Mutating a minibinder against a Bacteroidota immunity protein

The target is immunity protein 53 of a polymorphic toxin system from Bacteroidota.

Target sequence, possibly a single domain: MIKWLQNWYYQLCDGEWEHQNRIRIETIDNPGWSIEIDISKCGSDILPKSWTLYELSDNNWIGFKIHDRIFYAAGDSFKLEVLISLFRELTEKGEIKEEYIWSIINSK

Starting binder: MRESEAREIVERLREDLRRYFGFDEVHLKLREDGRWRVEAHRSADGENPSIFVMAISADIYEAVDIIMSRVAAELAR

Co-folded model of the target and the binder:
Amino acid sequence: MIKWLQNWYYQLCDGEWEHQNRIRIETIDNPGWSIEIDISKCGSDILPKSWTLYELSDNNWIGFKIHDRIFYAAGDSFKLEVLISLFRELTEKGEIKEEYIWSIINSK
Amino acid sequence: MRESEAREIVERLREDLRRYFGFDEVHLKLREDGRWRVEAHRSADGENPSIFVMAISADIYEAVDIIMSRVAAELAR
């Protein structure tokens, strides 16, 4: 997933986008990860979505929202690569179906 | 405590966070183990970074206190 994100970022750089937009990856105080990715250059058919949580346990949870053309996602300490997979699914399919989410959190 | 009572407490938290700090989502879940999970989000804008904080506690008042403490820490950055 990291190499995929690197390539996606590289493909978006046109001398303009990368100066106005960002990818942010941070740890959170519970513990866990959050990511924030500007999707203004992704397909316009990506719809807003309020925060939705998918939690199996203290150490197996993810959530995401789409607001003002920004993808926000968070998860437990072992979910960083999974959060990137959510973003990839969004970019490739235009949405993240619940079936996909359950397939990745049940396998991990 | 009943879930409806916890929701009233969290609705007051939601109103305060929205009014004073611009948060756009606050969520409450009763977990199967009887603990409350509270989440609070502020979306980024041109002047302010996004904030995501959460708390888990068997005591809803403790969960709210943790949320406020973590919000304060994020705002101080």
């Amino acid at each position: 997933m990291i190499k995929w994100l690197q390539n996606w970022y590289y493909q978006l750089c046109d001398g303009e986008w990368e100066h106005q937009n960002r990818i942010r990856i941070e740890t959170i105080d519970n513990p866990g990860w959050s990511i924030e990715i500007d999707i203004s250059k992704c397909g316009s058919d990506i719809l807003p979505k309020s925060w939705t949580l998918y939690e199996l346990s203290d150490n197996n949870w993810i959530g995401f929202k789409i607001h003002d053309r920004i993808f926000y996602a968070a998860g437990d300490s072992f979910k960083l690569e999974v959060l990137i997979s959510l973003f990839r699914e969004l970019t490739e399919k235009g949405e993240i179906k619940e079936e996909y989410i359950w397939s990745i959190i049940n396998s991990k | 405590m009943r879930e409806s009572e916890a929701r009233e407490i969290v609705e007051r938290l939601r109103e305060d966070l929205r009014r004073y700090f611009g948060f756009d989502e606050v969520h409450l879940k009763l977990r199967e183990d009887g603990r409350w999970r509270v989440e609070a989000h502020r979306s980024a804008d041109g002047e302010n970074p996004s904030i995501f904080v959460m708390a888990i506690s068997a005591d809803i008042y403790e969960a709210v206190d943790i949320i406020m403490s973590r919000v304060a820490a994020e705002l101080a950055r």

All structures and binding effects here are computed estimates that only experiments could confirm.

Does E25->H, in the binder's first strand, undermine the starting design? Yes, predicted binding falls sharply. E25 hydrogen-bonds to the backbone of target W51 and rests against W51 and K65. With histidine, no reliable complex emerges, perhaps because the nearby lysine favors a negative charge.

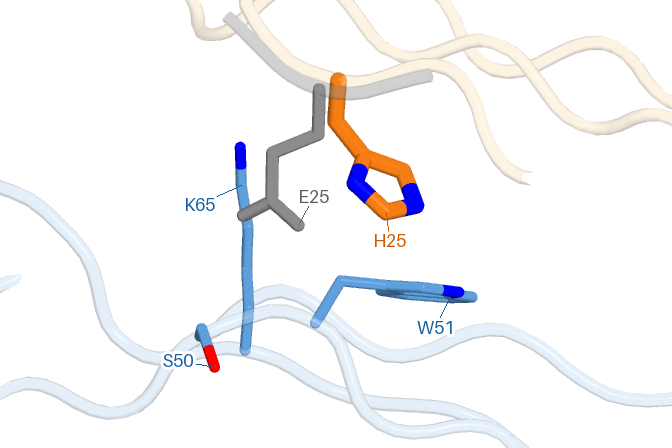
E25->H beside target S50, W51 and K65, with the old side chain gray, the new one orange and target residues blue. Dashes in these pictures mark polar contacts in a single prediction; a bond that most other predictions lack is treated as absent in the text.

Should M54->S, in the third strand, be avoided? Yes, predicted binding drops. Methionine lies against target N30 and W61, whereas the serine candidate has no dependable placement. Serine is probably too short and polar to cover the tryptophan.

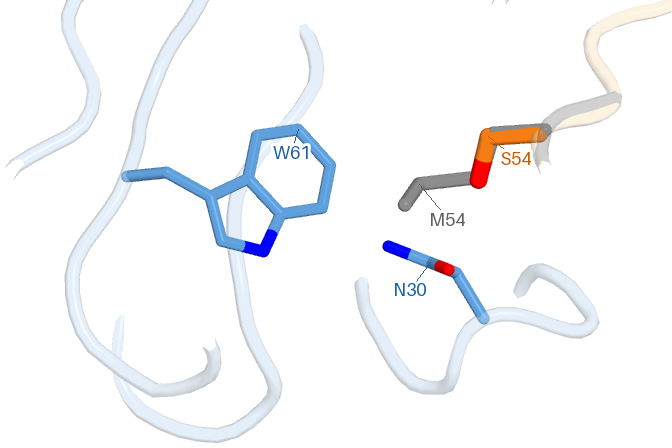
M54->S near target N30 and W61.

With the loop mutation S43->T, would the binder hold on more firmly? No, less firmly, by prediction. Serine hydrogen-bonds to target K65 and touches H67 and Y72. Threonine keeps a hydroxyl, yet the binding mode becomes uncertain. Its extra methyl may fit poorly in this particular baseline, the best design so far.

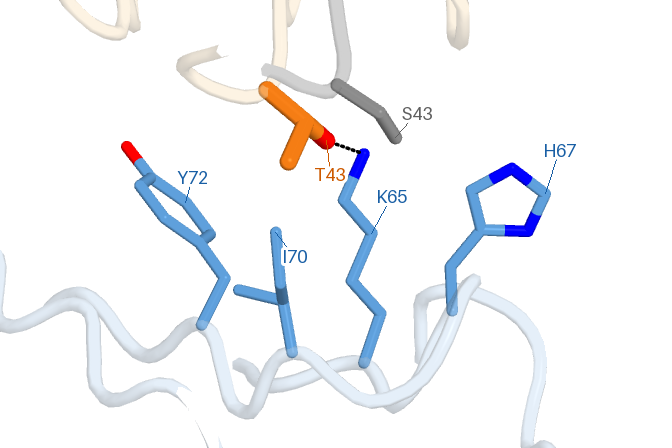
S43->T among target K65, H67, I70 and Y72.

Is E8->R, in the first helix, expected to enhance or reduce affinity? Neither. Both side chains lack lasting contact with the target, which probably explains why reversing the charge matters so little. The baseline keeps E8.

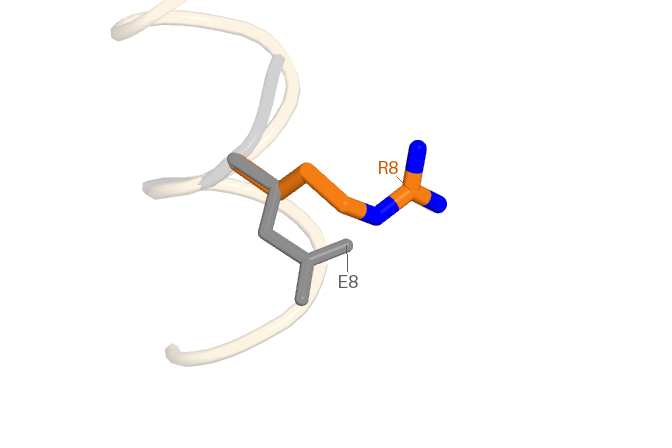
E8->R, with no target residue close enough to draw.

Does E25->I improve affinity? No, predicted affinity drops steeply, and the complex cannot be modelled with confidence. Isoleucine offers a nonpolar surface, but it can neither replace glutamate's hydrogen bond to target W51 nor complement the charge of K65.

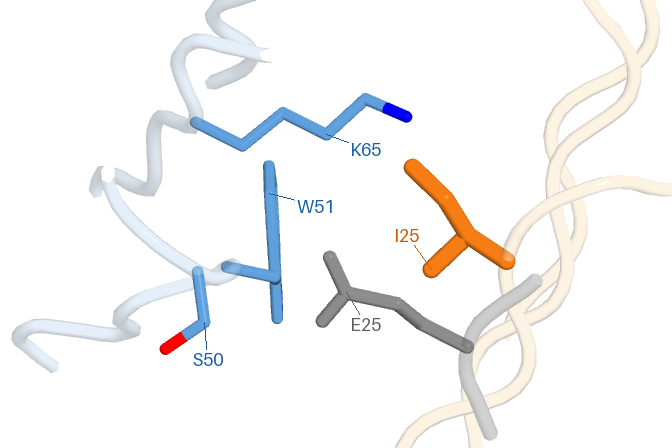
E25->I beside target S50, W51 and K65.

Is the loop mutation P49->R likely to harm binding? No, it is predicted to be neutral. Proline only grazes target R24. Arginine forms a salt bridge with target E26 but brings its positive charge close to R24, so attraction and repulsion may cancel. Proline stays.

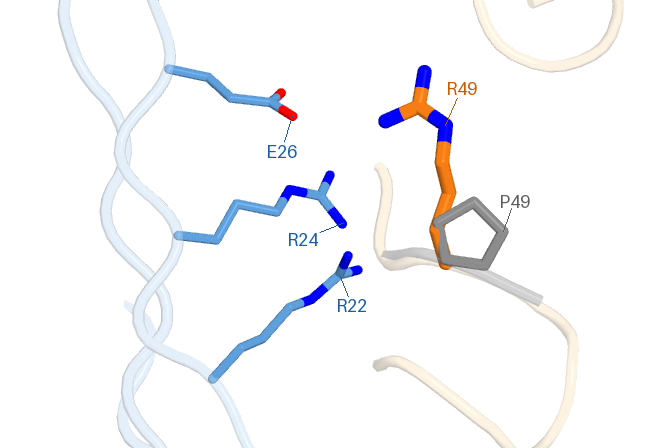
P49->R near target R22, R24 and E26.

Does E25->W weaken what the baseline does well? Yes, severely, according to the prediction. Glutamate's contacts with target W51 and K65 give way to an unresolved binding mode. A large aromatic ring is apparently no substitute for the acid.

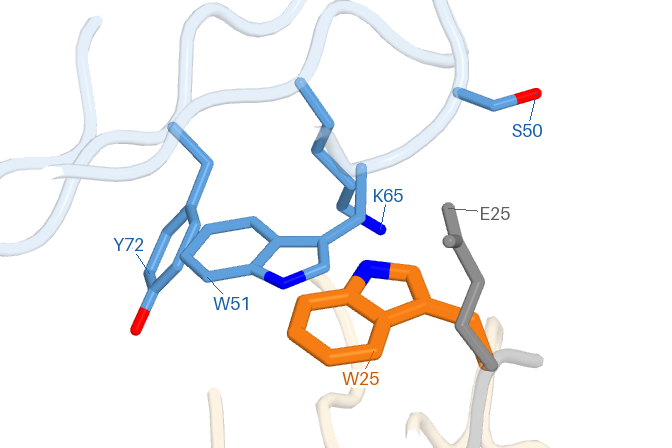
E25->W beside target S50, W51, K65 and Y72.

Should E25->A be avoided? Yes, predicted binding plunges, and no convincing complex forms. Alanine is too small to crowd target W51 or K65, so the losses at this position probably reflect the missing glutamate more than the bulk of its replacements.

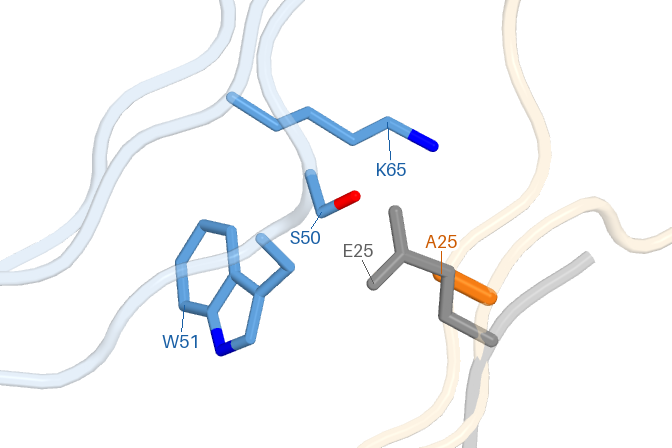
E25->A beside target S50, W51 and K65.

Would H41->L, in the second strand, give a firmer hold? Yes, the predicted hold is firmer. Histidine hardly reaches target K65, while leucine nestles against W51, K65 and Y72. A nonpolar side chain plausibly suits these two rings and the lysine's hydrocarbon stem.

Elsewhere, binder E39 and P49 settle against target L53 and R24, and binder S50 gains a backbone hydrogen bond to E36. The salt bridge from binder K29 to target E55 disappears, as do R37's contact with W61 and A44's backbone hydrogen bond to Y72. L41 joins the baseline.

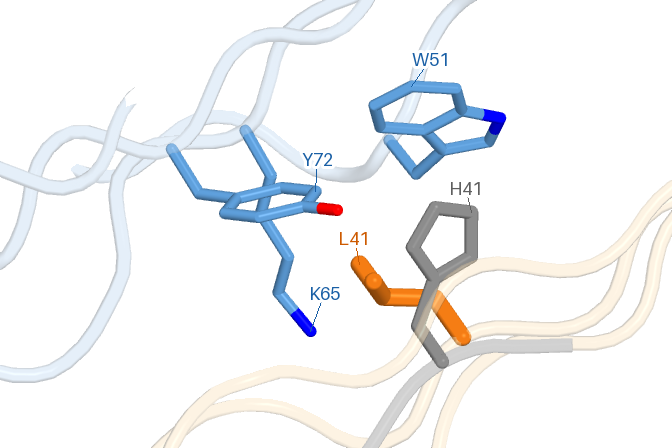
H41->L among target W51, K65 and Y72.

Is F52->D, in the third strand, expected to raise or lower affinity? It is expected to lower it greatly. Phenylalanine sits among target W51, W61 and Y72, and the aspartate candidate finds no trustworthy placement. Losing the ring and putting a charge in this aromatic patch are both likely to be costly.

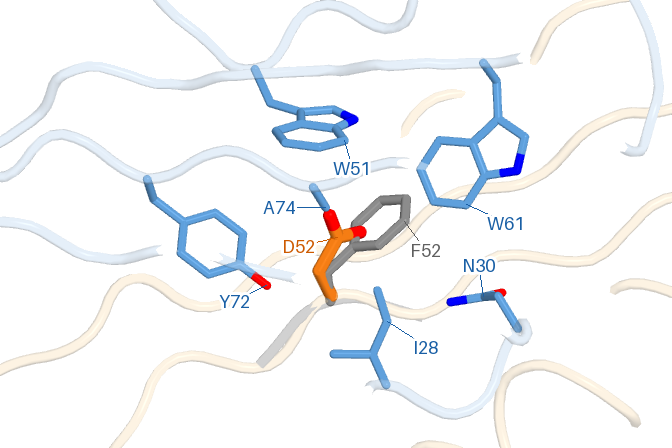
F52->D laid onto the earlier design's pose, with target I28, N30, W51, W61, Y72 and A74.

Can E25->Q improve affinity? No, predicted affinity falls a long way. In this baseline, E25 touches target S50, W51 and K65, hydrogen-bonds to the W51 backbone and forms a salt bridge with K65. Glutamine merely brushes W51. Binder D24 also loses its bridge to K65, although R70 gains a hydrogen bond to the backbone of target D29. Glutamine has nearly the shape of glutamate, which points to charge as the crucial property.

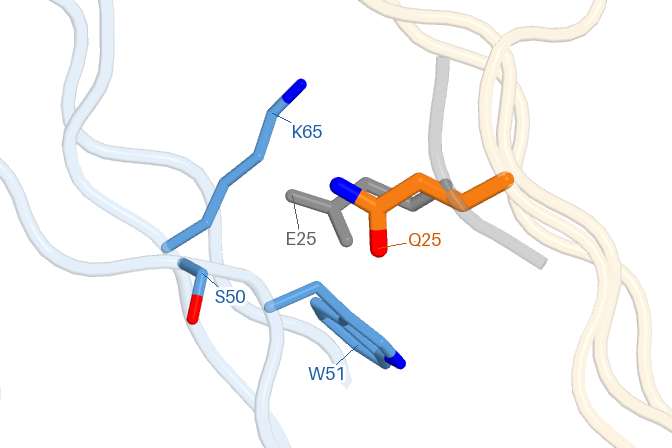
E25->Q beside target S50, W51 and K65.

Is E74->V, in the second helix, likely to be harmful? Yes, it is predicted to be very harmful. Both residues only skim target D29, so local contacts do not explain the drop. Farther away, binder E25 loses its hydrogen bond to the W51 backbone, while K29 regains target E55 and F52 reaches I28.

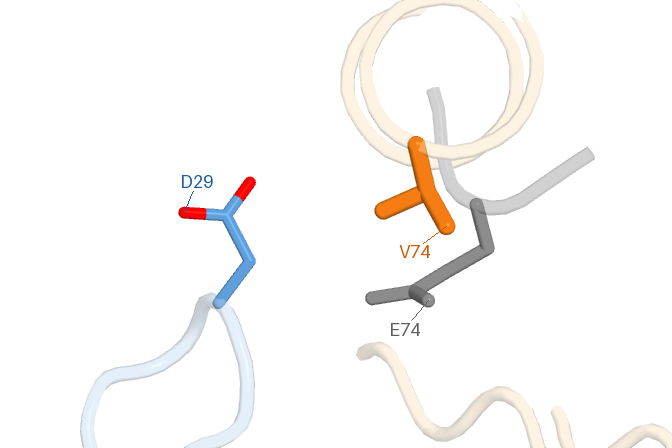
E74->V near target D29.

Does L41->Y undermine the baseline? Yes, predicted binding suffers badly. Leucine fits against target W51, K65 and Y72, but tyrosine leaves the complex poorly defined. The space seems to suit a compact nonpolar side chain better than a ring bearing a polar group, as in tyrosine or histidine.

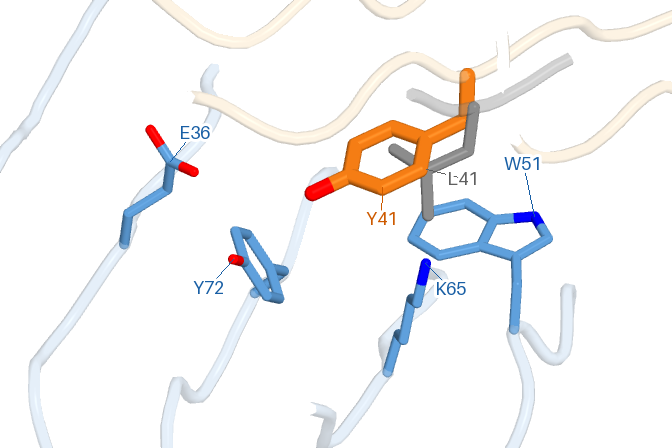
L41->Y among target E36, W51, K65 and Y72.

Should F52->I be avoided? Yes, predicted binding drops heavily, with no reliable arrangement of the two proteins. Isoleucine is nonpolar too, so that alone appears insufficient. Target W51, W61 and Y72 probably need the reach and flat face of phenylalanine.

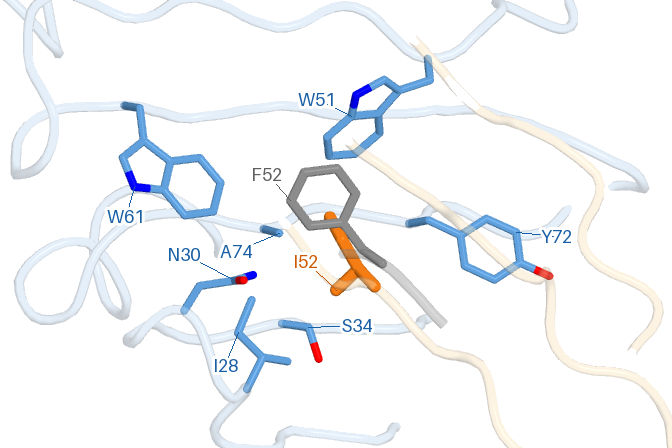
F52->I among target I28, N30, S34, W51, W61, Y72 and A74.

With P49->E, would the binder grip more tightly? No, the predicted grip is much weaker. Proline now rests on target R24. Glutamate keeps that contact and adds a salt bridge, but approaches the like charge of target E26. Binder S50 loses its backbone hydrogen bond to E36, despite gains by K29, R37 and F52 at target E55, W61 and I28.

Either charge at position 49 thus meets both a partner and a repelling neighbor. Arginine was tolerated in an earlier baseline, so losing proline is not clearly the cause.

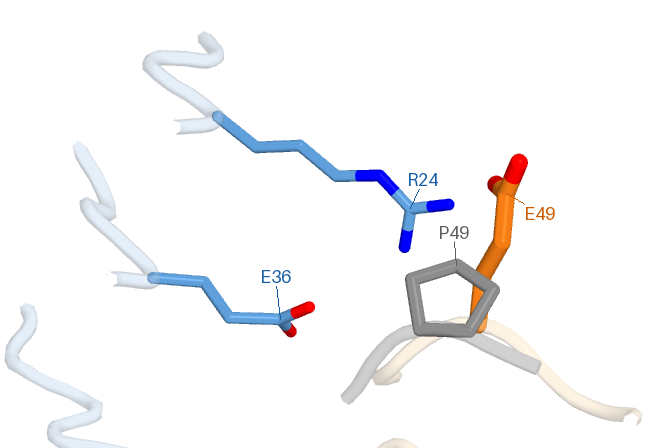
P49->E near target R24 and E36.

Is the binder loop mutation S50->F expected to enhance or reduce affinity? It is expected to enhance it. Serine touches target Y72 and makes both side-chain and backbone hydrogen bonds with E36. Phenylalanine keeps the backbone bond and spreads across S34, E36 and Y72, and this broader coverage probably outweighs the lost hydroxyl.

Binder A44 also settles against target E36 and Y72, recovering its backbone hydrogen bond to Y72. Binder E25 gives up its W51 hydrogen bond and its packing on W51 and K65, but keeps the salt bridge, further suggesting that its charge matters most. F50 is carried forward.

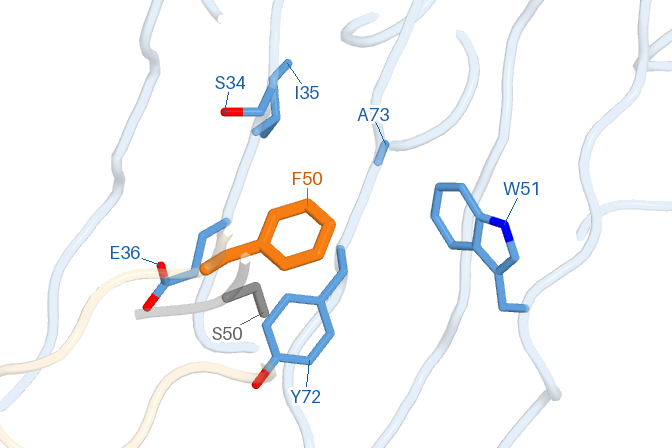
S50->F among target S34, I35, E36, W51, Y72 and A73.

Does S43->T improve affinity with L41 and F50 in place? No, predicted affinity holds steady. Threonine preserves serine's hydrogen bond to target K65 and adds packing on K65, H67 and Y72, while binder F50 reaches W51. These gains may be offset as binder H27, L41 and A44 lose contact with target W51, K65 and E36, respectively. The same mutation hurt the starting design, so its effect seems to depend on its surroundings. S43 stays.

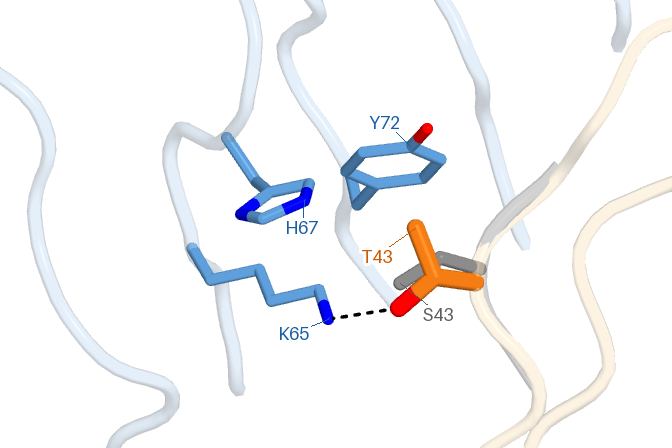
S43->T among target K65, H67 and Y72.

Is E39->L, in the second strand, likely to harm binding? Yes, harm is predicted. Glutamate hydrogen-bonds to target W51 and lies against L53, whereas leucine makes only glancing contact with either. Binder H27 and L41 slip from target W51 and K65, though F52 and R70 gain contacts with I28 and D29. The position appears to need a polar partner for the tryptophan.

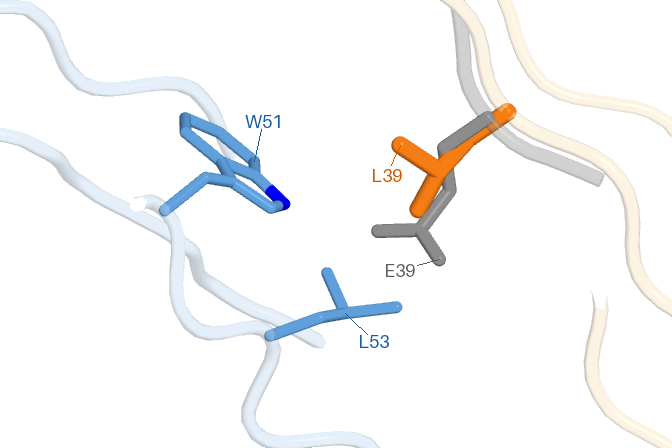
E39->L near target W51 and L53.

The best design combines H41->L and S50->F and is predicted to bind far better than the start, with a confidently modelled interface.

Final binder: MRESEAREIVERLREDLRRYFGFDEVHLKLREDGRWRVEALRSADGENPFIFVMAISADIYEAVDIIMSRVAAELAR

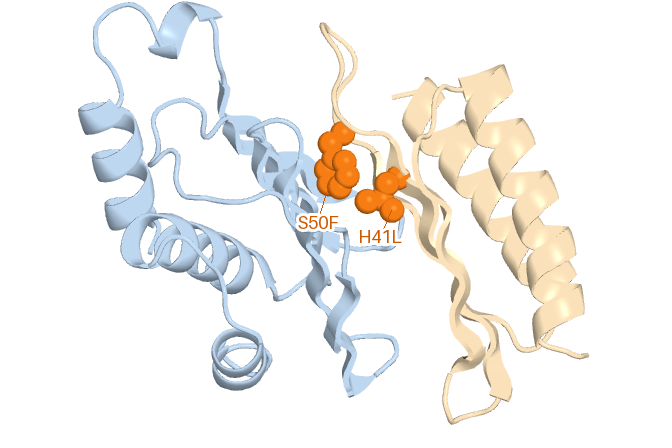
The final complex, with the target pale blue, the binder pale orange and side chains that differ from the start as orange spheres.

Against this target, the predictions favor nonpolar side chains of the right shape on the exposed strands: leucine at binder position 41 against W51 and K65, phenylalanine at 50 across S34, E36 and Y72, phenylalanine at 52 against W51, W61 and A74, and methionine at 54 against N30 and W61.

Around these, they favor specific polar partners. Binder E25 joins D24 in pairing with target K65, S43 hydrogen-bonds to that lysine, and E39 hydrogen-bonds to W51. Binder R31, R35 and R37 meet the acidic target residues E55 and D58, though these arginines were never varied. E74, which hydrogen-bonds to the backbone of target D29 in the final model, is also worth keeping.

The predictions argue against removing the acid at binder position 25, putting tyrosine at 41, shrinking 52 or 54, and swapping E39 or E74 for a nonpolar residue. They also show no reward for a charge at 49, where the target presents opposite charges side by side.